Scientist: The target is a putative DUF72 protein from Nitrososphaerota, possibly just one domain of it.

Target sequence: MTKGTFYGMVKATPDSFEFSIKVPETVTYMKRLDARKHATVSFNEFLDKISPLKDANKLGAILIQLPPSFSVDEFWQVEGFLERLPIGYEYALEFRYPS

Starting nanobody, numbered sequentially along the chain: DVQLVESGGGLVNPGGSLRLSCAASGRTFDISPMGWFRQAPGKEREFVVAIFEGGATYDAVSLEGRFTISRDNAKNTVYLQINSLRPEDTAVYYCASTNSNRIRLNNMERSFDYWGQGTLVTVSS

Structure prediction before any mutation:
Amino acid sequence: MTKGTFYGMVKATPDSFEFSIKVPETVTYMKRLDARKHATVSFNEFLDKISPLKDANKLGAILIQLPPSFSVDEFWQVEGFLERLPIGYEYALEFRYPS
Amino acid sequence: DVQLVESGGGLVNPGGSLRLSCAASGRTFDISPMGWFRQAPGKEREFVVAIFEGGATYDAVSLEGRFTISRDNAKNTVYLQINSLRPEDTAVYYCASTNSNRIRLNNMERSFDYWGQGTLVTVSS
């Protein structure tokens, strides 16, 4: 999705409407969510794309979804990424469990 | 409904260790994350650590890994191992749980639906 798409979503919704936006899996790459510069840059680019929603007070939660096969040994890298999340946004961490 | 009962609190010396327990009873098969919170005197309750059904854990960054959660599914019990205890760790420790797979990072407390009554940990100064 582009920044223009998010501008359209602002215009098409009531003033009190809020969107919850899922972070793309390409950004949240679970086995490699760490302090490395590339993950942070990609996430900041995502935040820029959704900025029309935030500027219009229509951004609810940013959803960070983790896969069901999440390894305990890899969780410390996820913690490093979560520690560096920019302030001023609401974040939700979602775990998928096998049905 | 889920009932949570904490135990294992007490008085400890600085640098010591303590293991807290939280026994869950009632309808426990839907519970995904279980976690620990604490409330120091005069402060708001704060998140410590959580464990999810698959065994993954999530710790509060400020606690520097001194707190380790574990789970015994056969007993519906979670444990909190606290190492290198400091006076600032003095607090009432609460066990919490939810039947949701979602945790709000900006307000961890709101993500949990079931709460125990707490167990007091006092670290002498």

Colleague: The structures and binding effects that follow, however believable, are computed rather than measured.

Scientist: The first round is S32N, in the binder's CDR1. What does it do?

Colleague: S32 has no lasting contact with the target. Replacing it gives a predicted loss, and the model cannot place the edited binder with confidence. The contacts don't explain why, though a residue can shape its loop without touching the target.

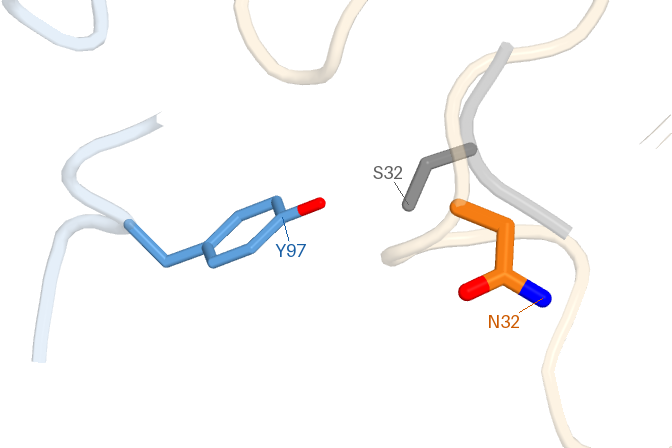
The binder's S32N edit near target Y97, with the old side chain gray, the new one orange and the target blue. Throughout, dashed lines are the polar contacts of just the one model drawn; the discussion ignores those that don't recur across predictions.

Scientist: What about E53D, in CDR2?

Colleague: E53 rests against the target's Y97, and the predicted effect of shortening it is neutral. Aspartate still reaches Y97, although the binder's A56 loses touch with target F70. The extra length seems unnecessary, and the starting design remains the reference.

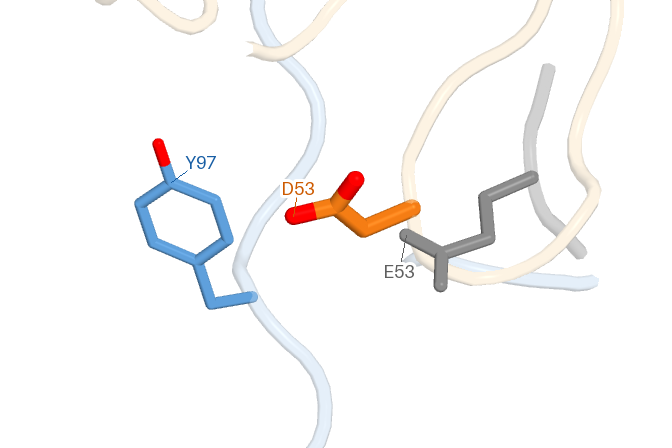
E53D on the binder, beside target Y97.

Scientist: And P33T, back in CDR1?

Colleague: P33 only grazes the target's Y97. With threonine the modelled interaction gets stronger, so this becomes the reference. T33 has no steady contact itself, but the pose shifts. Binder A56, Y58 and R102 gain packing against target F95, L93 and E94 respectively. Some contacts go, including binder N101's backbone hydrogen bond to F95. Removing the rigid proline may let the loops settle differently.

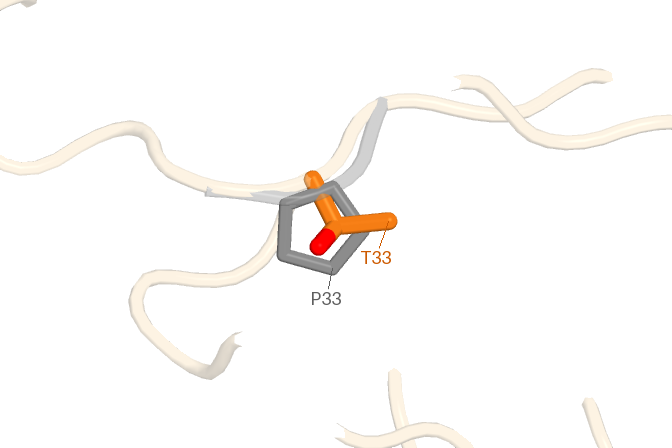
P33T, with the old binder laid onto the new pose and no target residue close enough to draw.

Scientist: How does Y58D fare in CDR2?

Colleague: In the reference, Y58 lies against the target's L82, L93 and F95. The edit brings a large predicted loss, and no reliable pose emerges. A short, charged side chain is probably a poor substitute for an aromatic ring on such a greasy patch.

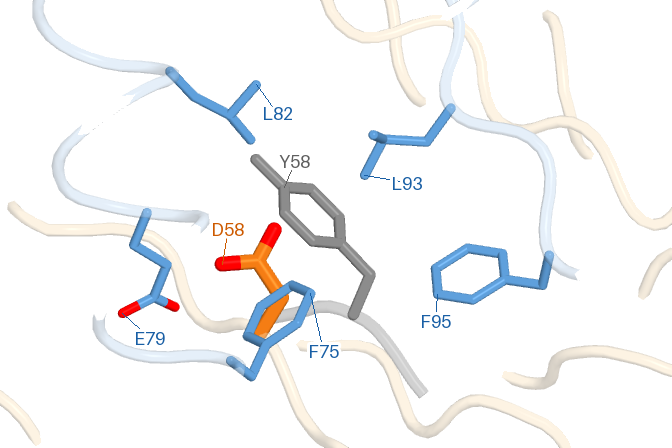
Binder edit Y58D, with target F75, E79, L82, L93 and F95.

Scientist: What happens with N107H, in CDR3?

Colleague: N107 makes no consistent contact with the target. The predicted effect is positive, and H107 joins T33 in the reference. The histidine brushes target E90, while the binder's R102 regains its packing on target A92. Histidine can donate a hydrogen bond to a carboxylate, which may help, but so light a contact is thin evidence.

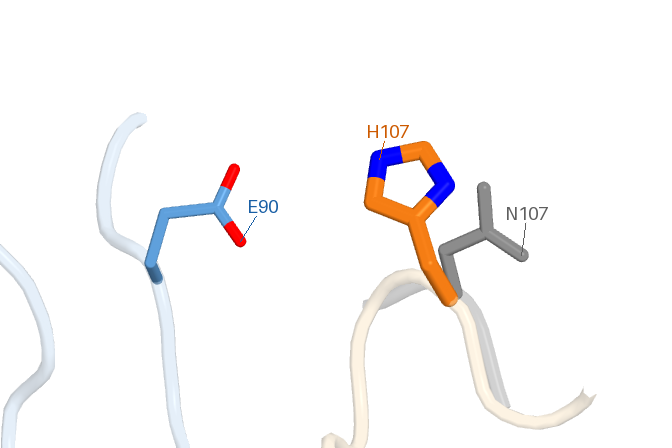
N107H on the binder, next to target E90.

Scientist: Next is a pair, D59A+R102W.

Colleague: D59, in CDR2, sits near the target's E79, a like charge. R102, in CDR3, lies against target L63, A92 and E94 and forms a salt bridge with E94. Together the edits make the design less likely to bind, by the model, so neither is kept.

A59 has no regular partner, and W102 keeps A92 and E94 but loses L63 and the salt bridge. Binder E53 gains a hydrogen bond to target Y97. A poorly fitting tryptophan could outweigh any relief of charge repulsion, but the two effects can't be separated.

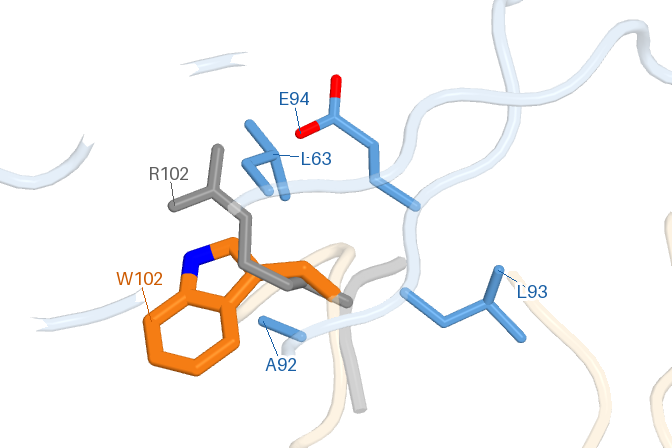
The binder's R102W edit among target L63, A92, L93 and E94.

Scientist: What comes of I31R+A56F?

Colleague: I31, in CDR1, has no stable contact, and A56, in CDR2, touches only the target's F95. The pair gives a predicted gain, and both edits enter the reference.

The pose shifts, with R31 just skimming target Y97 and P98, while F56 nestles among target L66, F70, F75, V78, E79, L82 and F95. Binder T57 now hydrogen-bonds to E79 through both backbone and side chain, and N101 recovers its backbone bond to F95. Binder D59 is no longer close to E79, and Y58 leaves target L93. Filling a largely hydrophobic pocket with a ring is an attractive explanation, though this round alone cannot divide the credit.

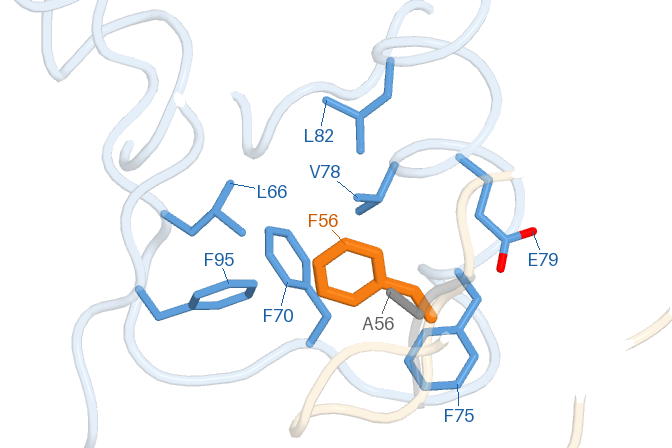
A56F amid target L66, F70, F75, V78, E79, L82 and F95, with the old binder laid onto the new pose.

Scientist: Does E53V change anything?

Colleague: Binder E53 now both packs against target Y97 and hydrogen-bonds to it. With valine, the modelled interaction is about as strong as before, and the reference stands. V53 keeps the packing without the bond. Taken with E53D, this suggests that touching Y97 is enough, whatever the charge.

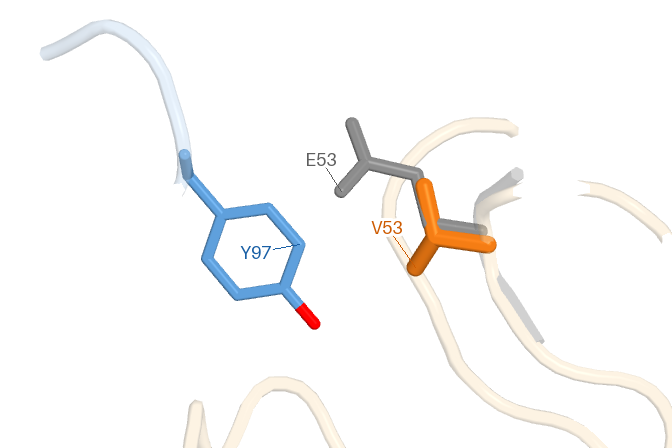
E53V on the binder, alongside target Y97.

Scientist: And Y58F+R102M?

Colleague: Y58 rests on the target's L82, while R102 contacts L63 and A92 and pairs its charge with E94. There is essentially no predicted change, and the edits aren't carried forward. F58 still covers L82, and M102 lies along L63, A92 and E94. Unless the two edits offset each other, the tyrosine hydroxyl and the salt bridge both look dispensable. Methionine's long, flexible chain may stand in for arginine's in a way that bulky tryptophan cannot.

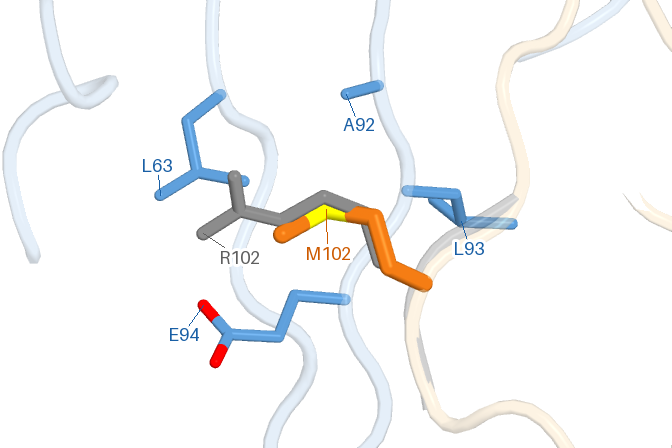
Binder edit R102M, with target L63, A92, L93 and E94.

Scientist: What does F56L do by itself?

Colleague: F56 occupies the target pocket running from L66 and F70 through the F75 to L82 stretch to F95. The modelled interaction gets weaker with leucine. L56 holds on to F75, V78 and E79 but no longer reaches L66, F70, L82 or F95. This isolates the position and suggests that being hydrophobic is not enough, since the pocket seems to need the ring's size and shape.

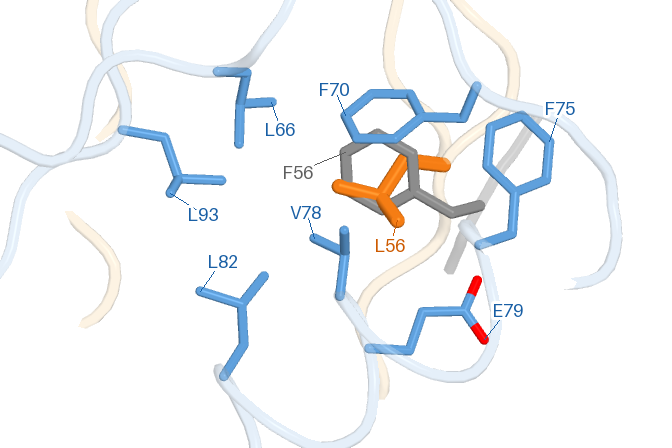
F56L on the binder, facing target L66, F70, F75, V78, E79, L82 and L93.

Scientist: Suppose it comes with another CDR2 edit, as G54S+F56L.

Colleague: G54 lightly touches the target's F70 and F75, next to the pocket that F56 fills. The predicted effect is strongly negative. S54 presses on F70, and L56 is left with just V78 and E79. As this falls further than F56L alone, serine appears to add a cost. It may crowd the pocket's rim or disfavor a backbone turn that glycine allows.

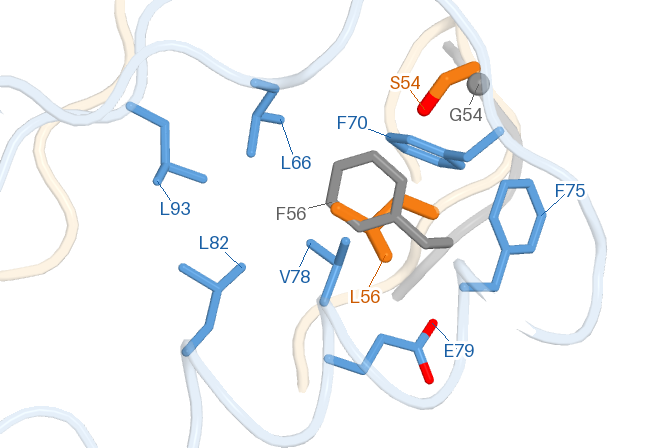
The binder's G54S+F56L edits, with target L66, F70, F75, V78, E79, L82 and L93.

Scientist: How about G55L+Y58L, in the same loop?

Colleague: G55 has only a faint contact with target F75, and Y58 sits on target L82. By the model, this design is much less likely to bind. L55 does no more than graze F75, and L58 hardly meets L82.

Binder F56 loses target F70 and E79, binder F52 loses L93, and D59 is again near the like charge of E79. New contacts from binder V61 to target E83 and from N101 to the F95 backbone don't make up for it. Either edit could be unseating CDR2.

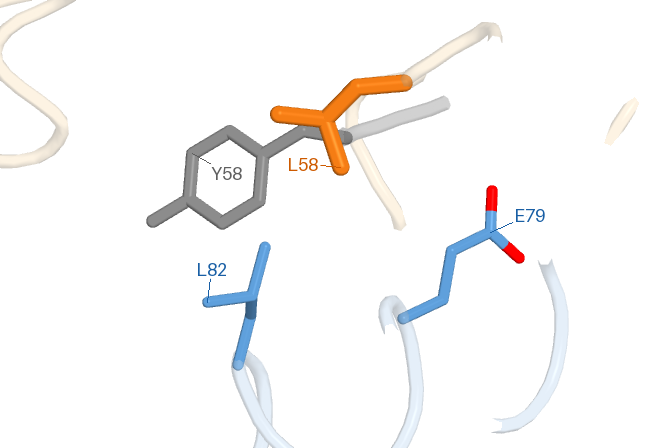
Y58L on the binder, near target E79 and L82.

Scientist: What is the outcome of R31V+F52V?

Colleague: R31 skims the target's Y97 and P98, and F52, in CDR2, lies against L93 and F95. The result is a large predicted loss. V31 has no steady contact, and V52 keeps only F95.

Binder I103 picks up packing on L93, but F56 loses F95, T57 loses both bonds to target E79, and D59 moves close to that acid. The F52 ring may brace its neighbors, although the lost arginine could also contribute.

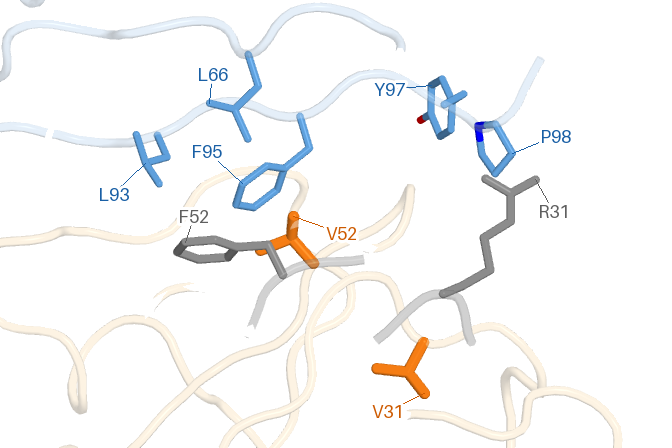
Binder edits R31V+F52V, with target L66, L93, F95, Y97 and P98.

Scientist: And R102G?

Colleague: R102 stretches over target L63 and A92 to its salt bridge with E94. With glycine, the modelled interaction gets much weaker. G102 has only glancing contact with L93 and E94. The effect extends to CDR2, where F56 loses target L66 and F70 and T57 loses its backbone bond to E79. Since the design with methionine holds up, the likelier cause is lost packing or a floppier CDR3, rather than lost charge.

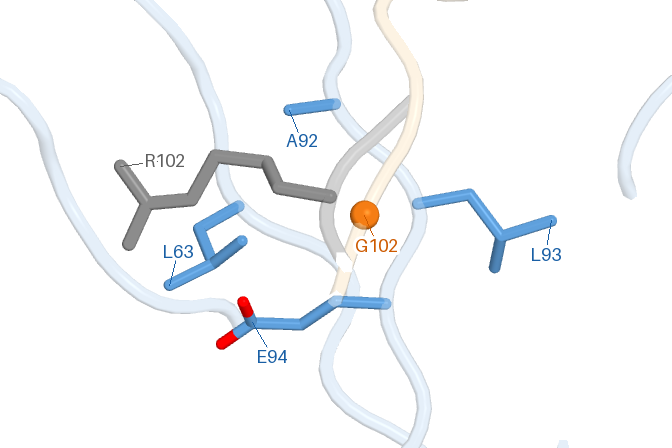
R102G on the binder, opposite target L63, A92, L93 and E94.

Scientist: What about F52L+N106D?

Colleague: F52 packs against target L93 and F95. N106, in CDR3, hydrogen-bonds to the backbone of target Y89 and Y91 and lies against E90. The predicted effect is sharply negative, and the binder adopts a different pose. L52 ends up by target M9, A12 and F19, with D106 against L63.

Aspartate lacks asparagine's hydrogen-bond donor and would bring a negative charge near E90, while leucine removes a ring. Either could undermine the original pose.

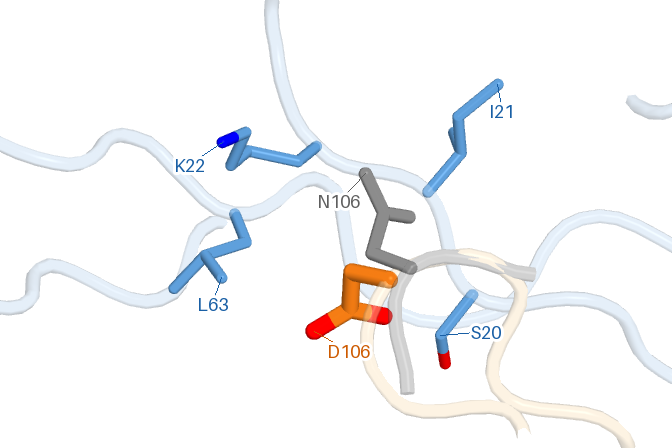
N106D with target S20, I21, K22 and L63, the old binder laid onto the new pose.

Scientist: What does Y58R do?

Colleague: Y58 covers the target's L82, and swapping it for arginine gives a large predicted loss. R58 still contacts L82, but binder F56 loses target L66, and T57 loses both hydrogen bonds to E79. The nearby target acids evidently don't make a positive charge welcome. Of the replacements here, only phenylalanine appears in a design that holds level, so a ring may help seat CDR2.

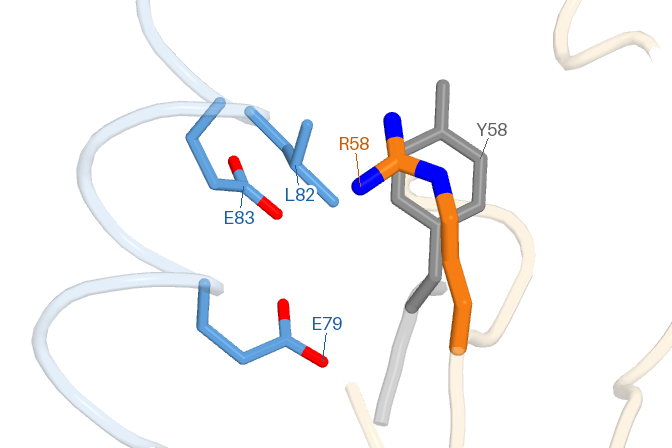
The binder's Y58R edit beside target E79, L82 and E83.

Scientist: Which design comes out best overall?

Colleague: The one carrying I31R+P33T+A56F+N107H. It is predicted to bind far better than the start, with a confidently modelled interface in which H107 hydrogen-bonds to target E90.

Its sequence: DVQLVESGGGLVNPGGSLRLSCAASGRTFDRSTMGWFRQAPGKEREFVVAIFEGGFTYDAVSLEGRFTISRDNAKNTVYLQINSLRPEDTAVYYCASTNSNRIRLNHMERSFDYWGQGTLVTVSS

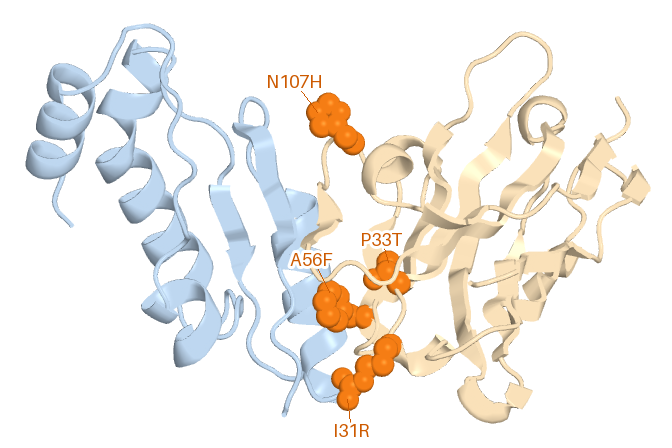
The whole final complex, with the target pale blue, the binder pale orange and the side chains that differ from the start as orange spheres.

Scientist: So what does this target want from a binder?

Colleague: The predictions favor two anchors. In CDR3, binder N101, I103 and L105 pair backbone to backbone with target F95, L93 and Y91, along the edge of a strand. N106 and H107 add polar contacts around target E90. Position 102 does best with a long, flexible side chain, arginine or apparently methionine.

In CDR2, the model favors aromatic rings on the hydrophobic surface: F56 in the pocket by target F70 and F75, F52 on L93 and F95, and tyrosine or phenylalanine at 58 on L82. Binder T57 supplies hydrogen bonds to target E79, and position 53 is tolerant. In CDR1, serine at 32 and threonine at 33 are preferred, probably for indirect reasons.

The predictions argue against shrinking those rings, putting a charge at 58, or removing the side chain at 102. On the less certain evidence of paired edits, they also discourage replacing the glycines at 54 and 55, tryptophan at 102 and an acid at 106.